Q: A phenylalanine sits in a loop of the target, at a site that also includes a helix and several strands. The target is a PepSY domain-containing protein from Mesorhizobium sp. YM1C-6-2, possibly just one domain of it.

Target sequence: MTANPAPAQNFCAARAEMVKSLADKFKENPTAVGQIDGSAVIEVFVSEKGSWTILATDTNGQSCVVSAGEGFEFNVAALGEGA

Starting nanobody: QVQLVESGGGLVQPGGSLRLSCAASRSISDSLGAGWYRQAPGKERESVASHVYAGSPEYADSVKGRFTISRDNAKNTVYLQMNSLKPEDTAVYYCTTLFPDDGEQSWGQGTQVTVSS

Here is the predicted structure of the unmutated complex.
């Protein structure tokens, strides 16, 4: 049996609902976005306290939690801060 | 380290109903939400129902109108009401939650649901 791609399919909802829950419950706001391929994206949400959640959103607008945790820190060099 | 304990599975005739329960050892209101997933023999795990707290419950197309997710925060329990059951609903059903301070989704041991004449 071909294995699924490894998206975390345990908690999926429409993106708007996920964003609202992260903001309301965890004070996590969108901080970074990346493209998985031509049709899907990941988004990183971070709070002032350092909690974080990563969502993967497909072309149907369904967002699934990839991972979450605490202890997120911004790294100015990693953010590519220019002159 | 959340413990999730499912109950309510069993053998039921087509057209019948079951109510699954999932008792949690922590407050489920501290999680992102709760969900139910199932895995039939030889098939991949699929989402059945999920409820992110700030939003509305979502259901797989195959169960819409027949299954209802709910919760009772006072009892720390998530429910799945399954009506009009079909043989294709036969699977192990898993309860799951995600707690932000754990970094991993919590996952139940599963409860077998068998729909057969």
């Amino acid at each position: 049996m071909t294995a699924n791609p490894a998206p975390a399919q345990n908690f999926c909802a429409a993106r708007a609902e996920m964003v609202k829950s992260l903001a309301d419950k965890f004070k996590e706001n969108p901080t970074a976005v990346g493209q998985i391929d031509g049709s899907a994206v990941i988004e990183v949400f971070v709070s002032e306290k350092g909690s974080w959640t990563i969502l993967a959103t497909d072309t149907n607008g369904q967002s699934c939690v990839v991972s979450a945790g605490e202890g997120f820190e911004f790294n100015v060099a990693a953010l590519g801060e220019g002159a | 380290q959340v413990q999730l304990v499912e109950s309510g599975g069993g053998l039921v005739q087509p057209g019948g109903s079951l109510r699954l329960s999932c008792a949690a050892s922590r407050s489920i209101s501290d999680s992102l939400g709760a969900g139910w997933y199932r895995q039939a023999p030889g098939k991949e795990r699929e989402s059945v129902a999920s409820h992110v707290y700030a939003g509305s419950p979502e259901y797989a197309d195959s169960v819409k109108g027949r299954f209802t997710i709910s919760r009772d925060n006072a009892k720390n329990t998530v429910y799945l009401q399954m009506n009009s059951l079909k043989p294709e609903d036969t699977a192990v059903y898993y309860c799951t939650t995600l707690f932000p301070d754990d970094g991993e989704q919590s996952w139940g041991q599963g409860t077998q649901v068998t729909v057969s004449s």

How does the nanobody sit?

A: Its CDR3 lies against that residue, Phe11, while CDR1 and CDR2 meet the target's helix. All structures and binding effects here are computed estimates, not measurements. Numbering is sequential along each chain. Substitutions are always in the nanobody, and each trial is compared with the parent, the best design so far, which stays unless I name a successor.

Q: The first trial is Ser31→Ala + Leu98→Phe. Ser31 in CDR1 grazes the target's Lys25 and Phe26; Leu98 in CDR3 rests on its Phe11 and Val65. Is the variant predicted to hold on more tightly?

A: Seemingly not; its grip stays similar. Ala31 makes a backbone hydrogen bond to Lys25, and Phe98 additionally reaches the target's Thr53 and Ala68. These contacts don't explain the unchanged result.

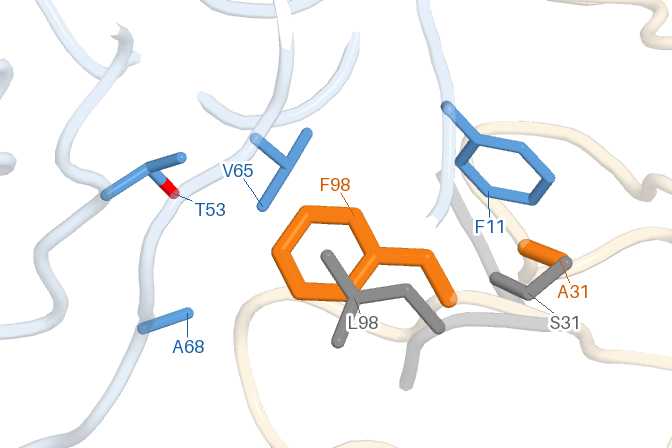
Ser31→Ala + Leu98→Phe, with old side chains gray, new ones orange and the target's Phe11, Thr53, Val65 and Ala68 blue. Each close-up shows one of several predicted models, with close polar atoms joined by dashes; the discussion ignores those that don't recur across predictions.

Q: In Gly35→Leu + Gly55→Lys, the glycines just brush the target's Phe11 and Glu17, respectively. Is this a weaker or stronger predicted partner?

A: Weaker, it appears, with no reliable placement on the target. Either long side chain might crowd a spot that previously held none.

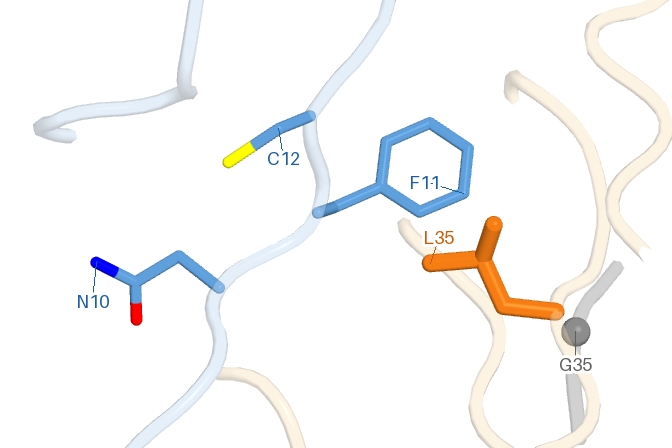
Gly35→Leu beside the target's Asn10, Phe11 and Cys12.

Q: Take Gly33→Leu + Glu58→Tyr. Gly33 skims the target's Phe11, and Glu58 its Cys12, Ala13, Ala14 and Gln62. In what direction, if any, would predicted binding move?

A: Downward, and the binding arrangement becomes uncertain. Leucine may be too bulky beside Phe11, although the tyrosine could also be responsible.

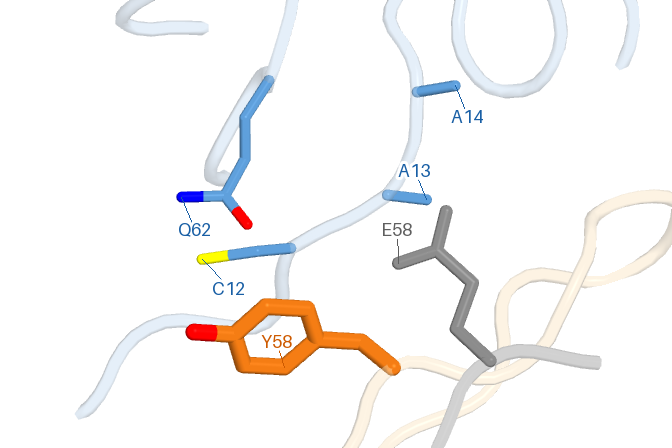
Glu58→Tyr with the target's Cys12, Ala13, Ala14 and Gln62.

Q: With Gly55→Ala + Gln105→Met, CDR2's Gly55 starts at the fringe of the target's Glu17, and CDR3's Gln105 against Phe11. Is a tighter hold expected?

A: Seemingly yes, and this becomes the parent. Ala55 nestles against Glu17, while Met105 covers the target's Asn10 and Phe11. The nanobody's Leu32 and Tyr53 also gain helix contacts. A methyl group may fill a small gap, and methionine may suit an aromatic neighbour better than a polar amide does, but their contributions can't be separated.

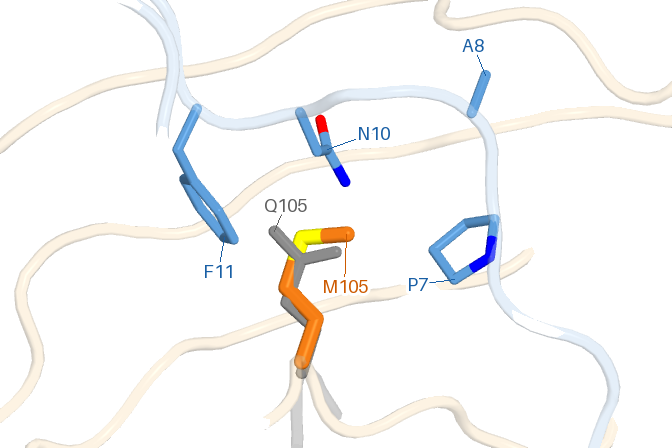
Gln105→Met near the target's Pro7, Ala8, Asn10 and Phe11.

Q: In Gly33→Ala + Pro100→Ile, Gly33 hardly meets the target's Phe11, and Pro100 leans on its Phe26. Weaker or stronger, as modelled?

A: Stronger, it appears, so both carry forward. Ala33 sits against Phe11. Ile100 contacts the target's Phe26 and Ala68 and forms a backbone-to-backbone hydrogen bond with its Gly69. Replacing proline frees a backbone NH, which plausibly permits that bond, though either substitution could supply the gain. Neighbouring contacts shift too, with the nanobody's Ser50 reaching Phe11 and its Tyr37 losing a hydrogen bond.

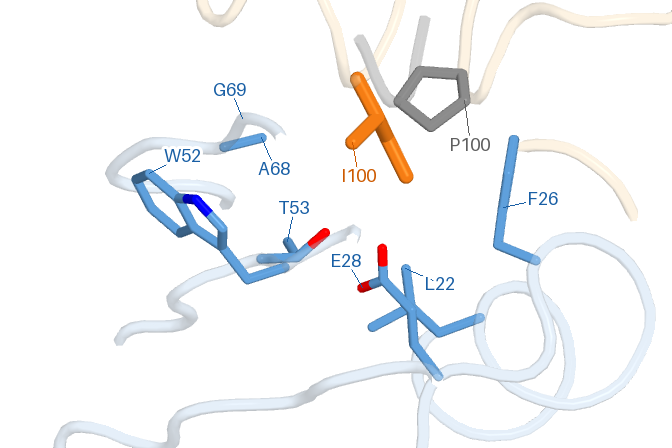
Pro100→Ile among target residues including Phe26, Ala68 and Gly69.

Q: Consider Leu32→Gly + Ala33→Thr in CDR1. Leu32 lies on the target's Leu22 and Phe26, Ala33 on Phe11. Which way would predicted binding go?

A: Sharply downward, leaving no dependable model of the complex. Glycine removes a hydrophobic side chain, and branched threonine may crowd Phe11; either could do the damage.

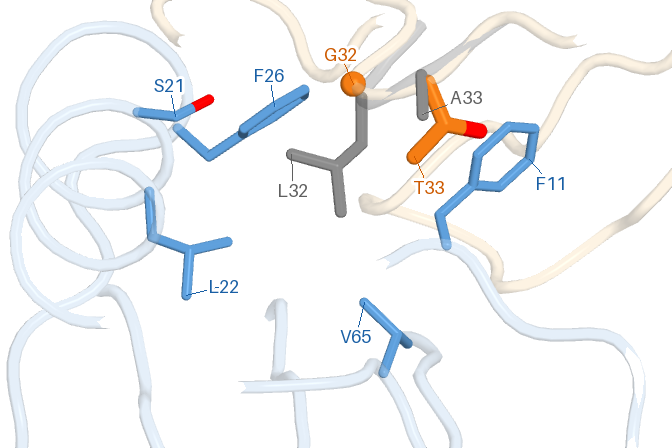
Leu32→Gly + Ala33→Thr laid onto the parent's pose, with target residues including Phe11, Leu22 and Phe26.

Q: For Ser29→Asn + Val52→Thr, Ser29 has a backbone hydrogen bond to the target's Lys25, and Val52 touches its Ala13 and Met18. Does the modelled hold tighten?

A: Seemingly not; its grip loosens. Asn29 adds another hydrogen bond to Lys25, but Thr52 loses Ala13, and the nanobody's Glu58 ends up near the target's like-charged Glu17. A hydroxyl in a nonpolar spot may be the cost.

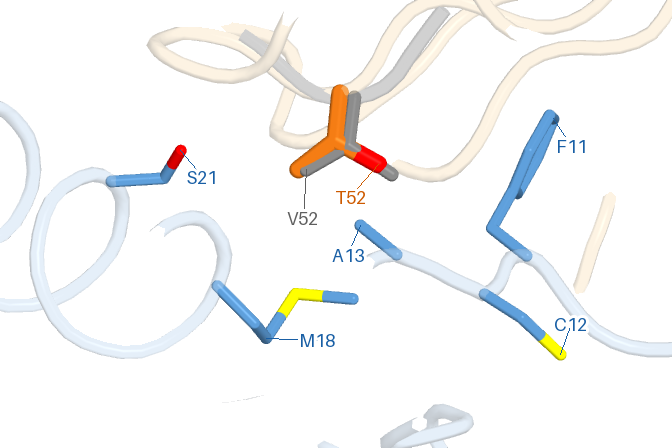
Val52→Thr among target residues including Ala13, Met18 and Ser21.

Q: In Gly35→Ser + Thr97→Ile, both original residues only graze the target's Phe11. Is the predicted partner weaker or stronger?

A: Much weaker, it appears, and its position is unresolved. Both replacements of Gly35 so far accompany losses, suggesting little room there, but neither comes alone.

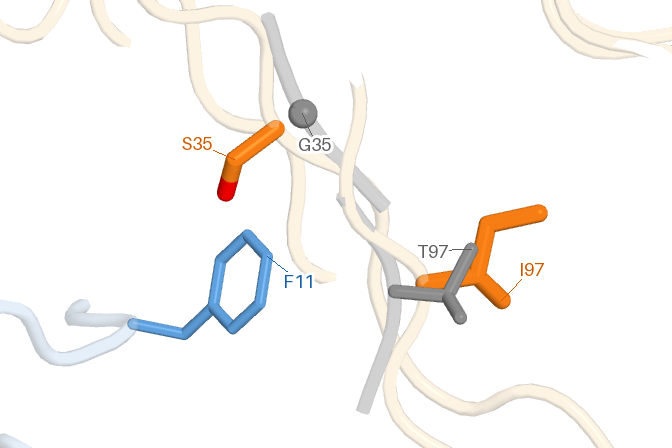
Gly35→Ser + Thr97→Ile laid onto the parent's pose, beside the target's Phe11.

Q: Leu32→Tyr changes the side chain resting on the target's Leu22 and Phe26. Where would that move predicted binding?

A: Far downward, with no convincing docked arrangement. This single substitution shows that position 32 is sensitive. Together with the glycine variant, it suggests a need for a medium-sized nonpolar side chain.

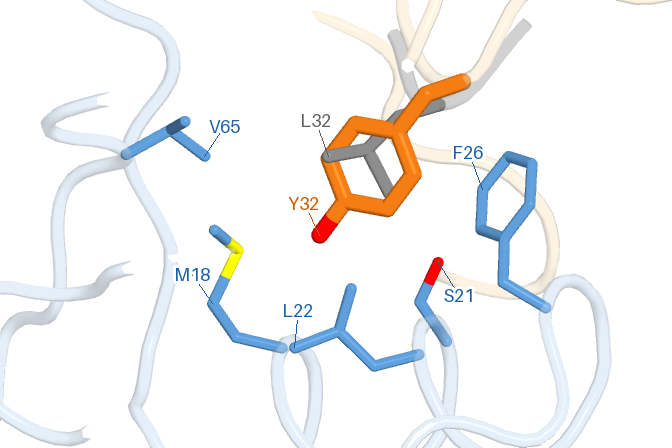
Leu32→Tyr among target residues including Met18, Leu22 and Phe26.

Q: Now Tyr53→Lys + Ile100→Leu. The nanobody's Tyr53 lies along the target's Lys25; Ile100 contacts its Phe26, Ala68 and Gly69. Is a firmer hold predicted?

A: Seemingly not; its grip loosens greatly, and no trustworthy complex emerges. Lys53 might repel Lys25, or leucine's different branching might fit poorly at position 100.

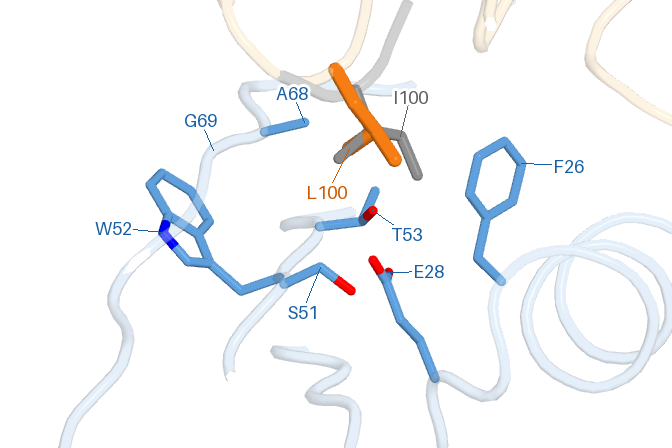
Ile100→Leu among target residues including Phe26, Ala68 and Gly69.

Q: Leu98→Phe comes alone here, with Leu98 on the target's Phe11 and Val65. Weaker or stronger in the prediction?

A: Stronger, it appears, making this the parent. Phe98 keeps both contacts and adds the target's Ala68, probably covering the hydrophobic patch more fully. The first trial's neutral result may reflect Ser31→Ala or the different parent.

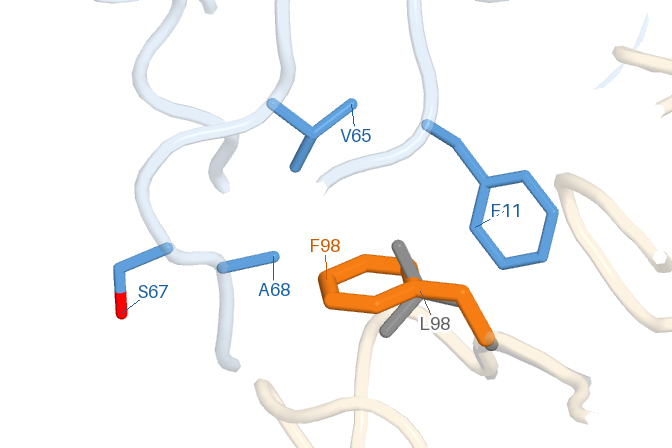
Leu98→Phe with the target's Phe11, Val65, Ser67 and Ala68.

Q: In Ser29→Glu + Ala55→His, Ser29 bonds through backbone to the target's Lys25, and Ala55 abuts its Glu17. In what direction would predicted binding shift?

A: Steeply downward. Both contacts persist, but the nanobody's Ala54 no longer rests on the target's Ser21. Histidine may push CDR2 aside, consistent with the earlier loss involving Lys55, though Glu29 could contribute.

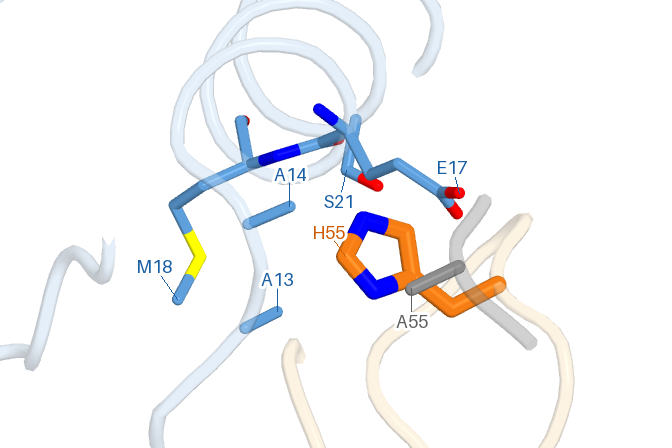
Ala55→His among target residues including Glu17, Met18 and Ser21.

Q: What about Ala34→Phe + Ala54→Pro? Ala34 scarcely reaches the target's Phe11; Ala54 touches its Lys20 and Ser21, with a backbone hydrogen bond to the latter. Is tighter binding expected?

A: Seemingly not; its grip loosens. Phe34 adds bulk without engaging Phe11 further. Pro54 still touches Ser21 but loses Lys20 and the hydrogen bond, while the nanobody's Tyr53 and Ser31 gain backbone bonds to the helix. Proline's rigidity or the added ring could be responsible.

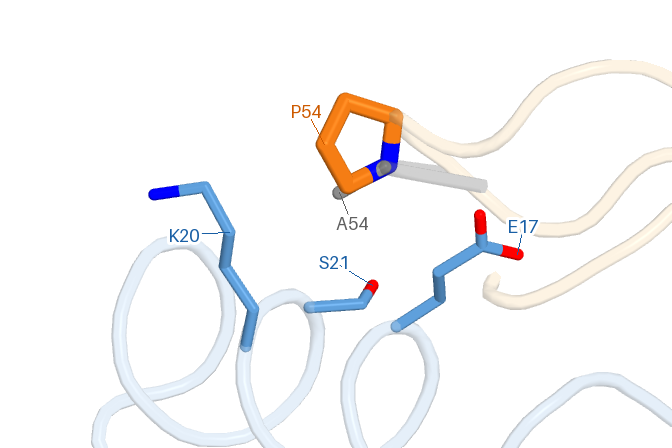
Ala54→Pro beside the target's Glu17, Lys20 and Ser21.

Q: Glu58→Arg reverses a CDR2 charge lying near the target's negative Glu17. Does that make a weaker or stronger predicted partner?

A: Apparently neither. Arg58 removes the like-charge pairing, lies against the target's Cys12 and Ala13, and hydrogen-bonds to its Gln62. The contacts don't explain why no gain follows.

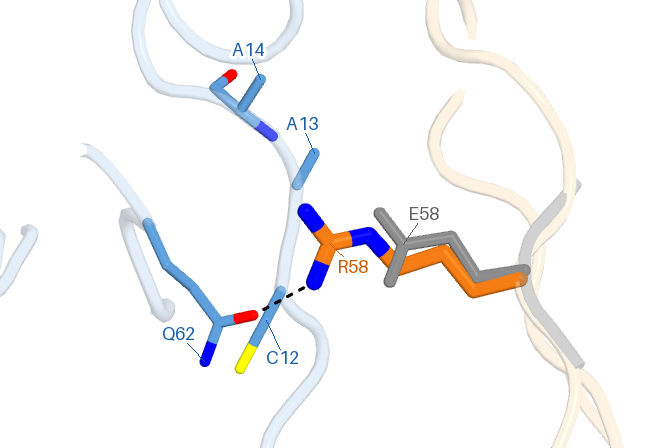
Glu58→Arg with the target's Cys12, Ala13, Ala14 and Gln62.

Q: Ala33→Arg replaces the methyl group against the target's Phe11. Which way does predicted binding move?

A: Strongly downward, and the nanobody has no well-defined placement. A long, charged side chain probably cannot fit. Leucine and threonine here also accompany losses, suggesting that alanine is near the size limit.

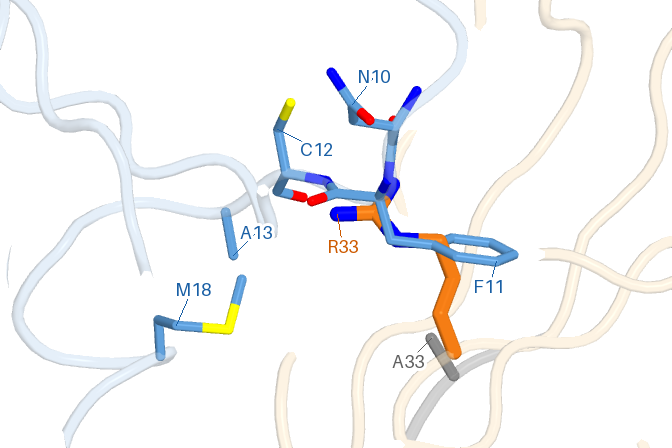
Ala33→Arg laid onto the parent's pose, with target residues including Phe11, Ala13 and Met18.

Q: In Ser29→Arg + Asp101→Gly, Ser29 has its backbone bond to the target's Lys25, and Asp101 presses against the like-charged target residue Glu70. Is the modelled hold tighter?

A: Seemingly not; its grip loosens. Arg29 keeps the bond but brings positive charge close to Lys25, while Gly101 nearly loses touch with Glu70. The pair may trade one repulsion for another while making CDR3 floppier.

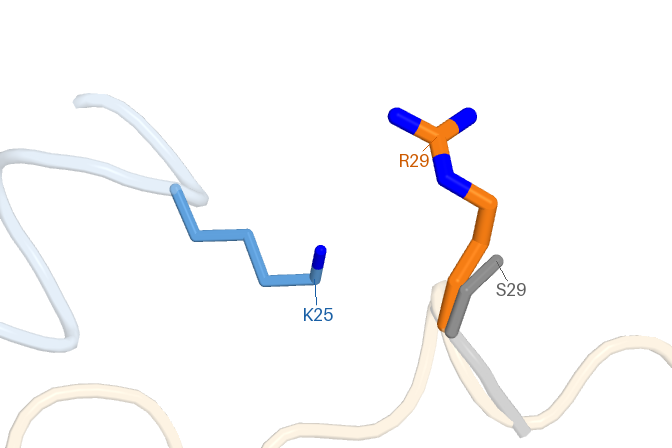
Ser29→Arg beside the target's Lys25.

Q: Take Tyr53→Thr + Ala54→Leu in CDR2. Tyr53 lies on the target's Ser21 and Lys25; Ala54 touches its Lys20 and Ser21 and has a backbone bond to Ser21. Weaker or stronger, by prediction?

A: Stronger, it appears, and this is the new parent. The nanobody's Thr53 now makes the backbone hydrogen bond to Ser21, Leu54 rests on that serine, and Ser56 gains a hydrogen bond to the target's Glu17. The loop may seat better along the helix, with the credit belonging to the pair.

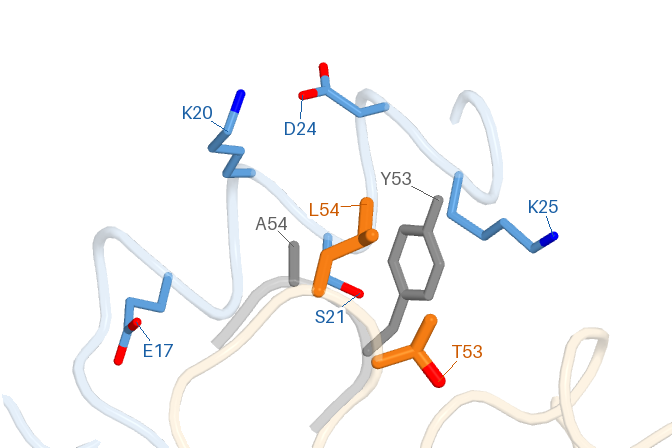
Tyr53→Thr + Ala54→Leu among target residues including Glu17, Ser21 and Lys25.

Q: Ser29→Asp alters the residue with the backbone bond to the target's Lys25. In what direction, if any, would predicted binding move?

A: No direction; it stays put. Asp29 retains the bond and adds a salt bridge to Lys25, and the nanobody's Tyr37 gains a hydrogen bond to the backbone of the target's Asn10. Water may compete well enough to leave little net benefit.

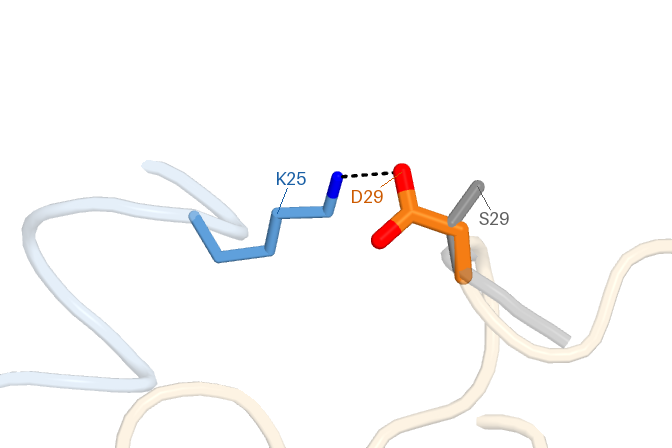
Ser29→Asp next to the target's Lys25.

Q: With Asp30→Tyr + Phe98→Glu, Asp30 starts at the margin of the target's Lys25 and Phe26, and Phe98 on its Phe11, Val65 and Ala68. Is a tighter hold predicted?

A: Seemingly not; its grip loosens drastically, with no credible bound arrangement. Putting a carboxylate on a hydrophobic patch is the likelier cause, although Tyr30 may contribute.

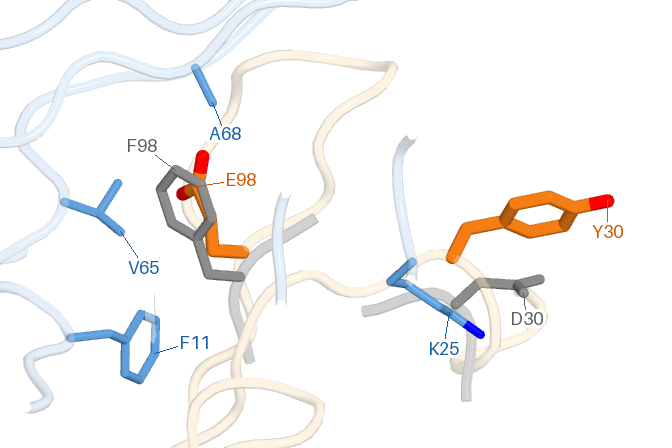
Asp30→Tyr + Phe98→Glu with the target's Phe11, Lys25, Val65 and Ala68.

Q: Which design comes out best overall?

A: The one carrying Gly33→Ala + Tyr53→Thr + Ala54→Leu + Gly55→Ala + Leu98→Phe + Pro100→Ile + Gln105→Met. It is predicted to bind far better than the starting nanobody, with a confidently modelled interface.

Final sequence: QVQLVESGGGLVQPGGSLRLSCAASRSISDSLAAGWYRQAPGKERESVASHVTLASPEYADSVKGRFTISRDNAKNTVYLQMNSLKPEDTAVYYCTTFFIDDGEMSWGQGTQVTVSS

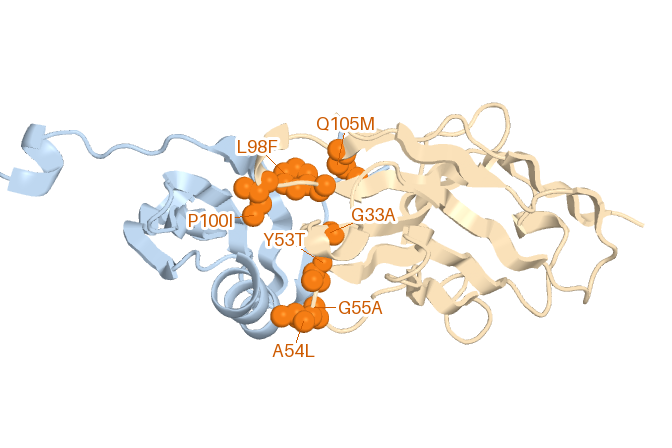
The whole final complex, with the target pale blue, the nanobody pale orange and side chains that differ from the start as orange spheres.

Q: What does this target want from a binder?

A: The predictions favor nonpolar cover for the target's Phe11, Val65, Ala68, Leu22 and Phe26. On the nanobody, that means phenylalanine at 98, leucine at 32 and a small alanine at 33, the positions where single substitutions show a clear effect. Paired substitutions support methionine at 105, valine at 52 and isoleucine at 100, whose backbone bonds to the target's Gly69. Along the target's Glu17 and Ser21, they favor a close-fitting CDR2 with Thr53, Leu54 and a small Ala55.

They argue against bulk at nanobody positions 33 and 55, tyrosine or glycine at 32, charge at 98 and replacing Gly35, though much of that evidence comes from pairs. Better charge matching at 29 or 58 brings no predicted gain, so a snug hydrophobic fit seems to matter more.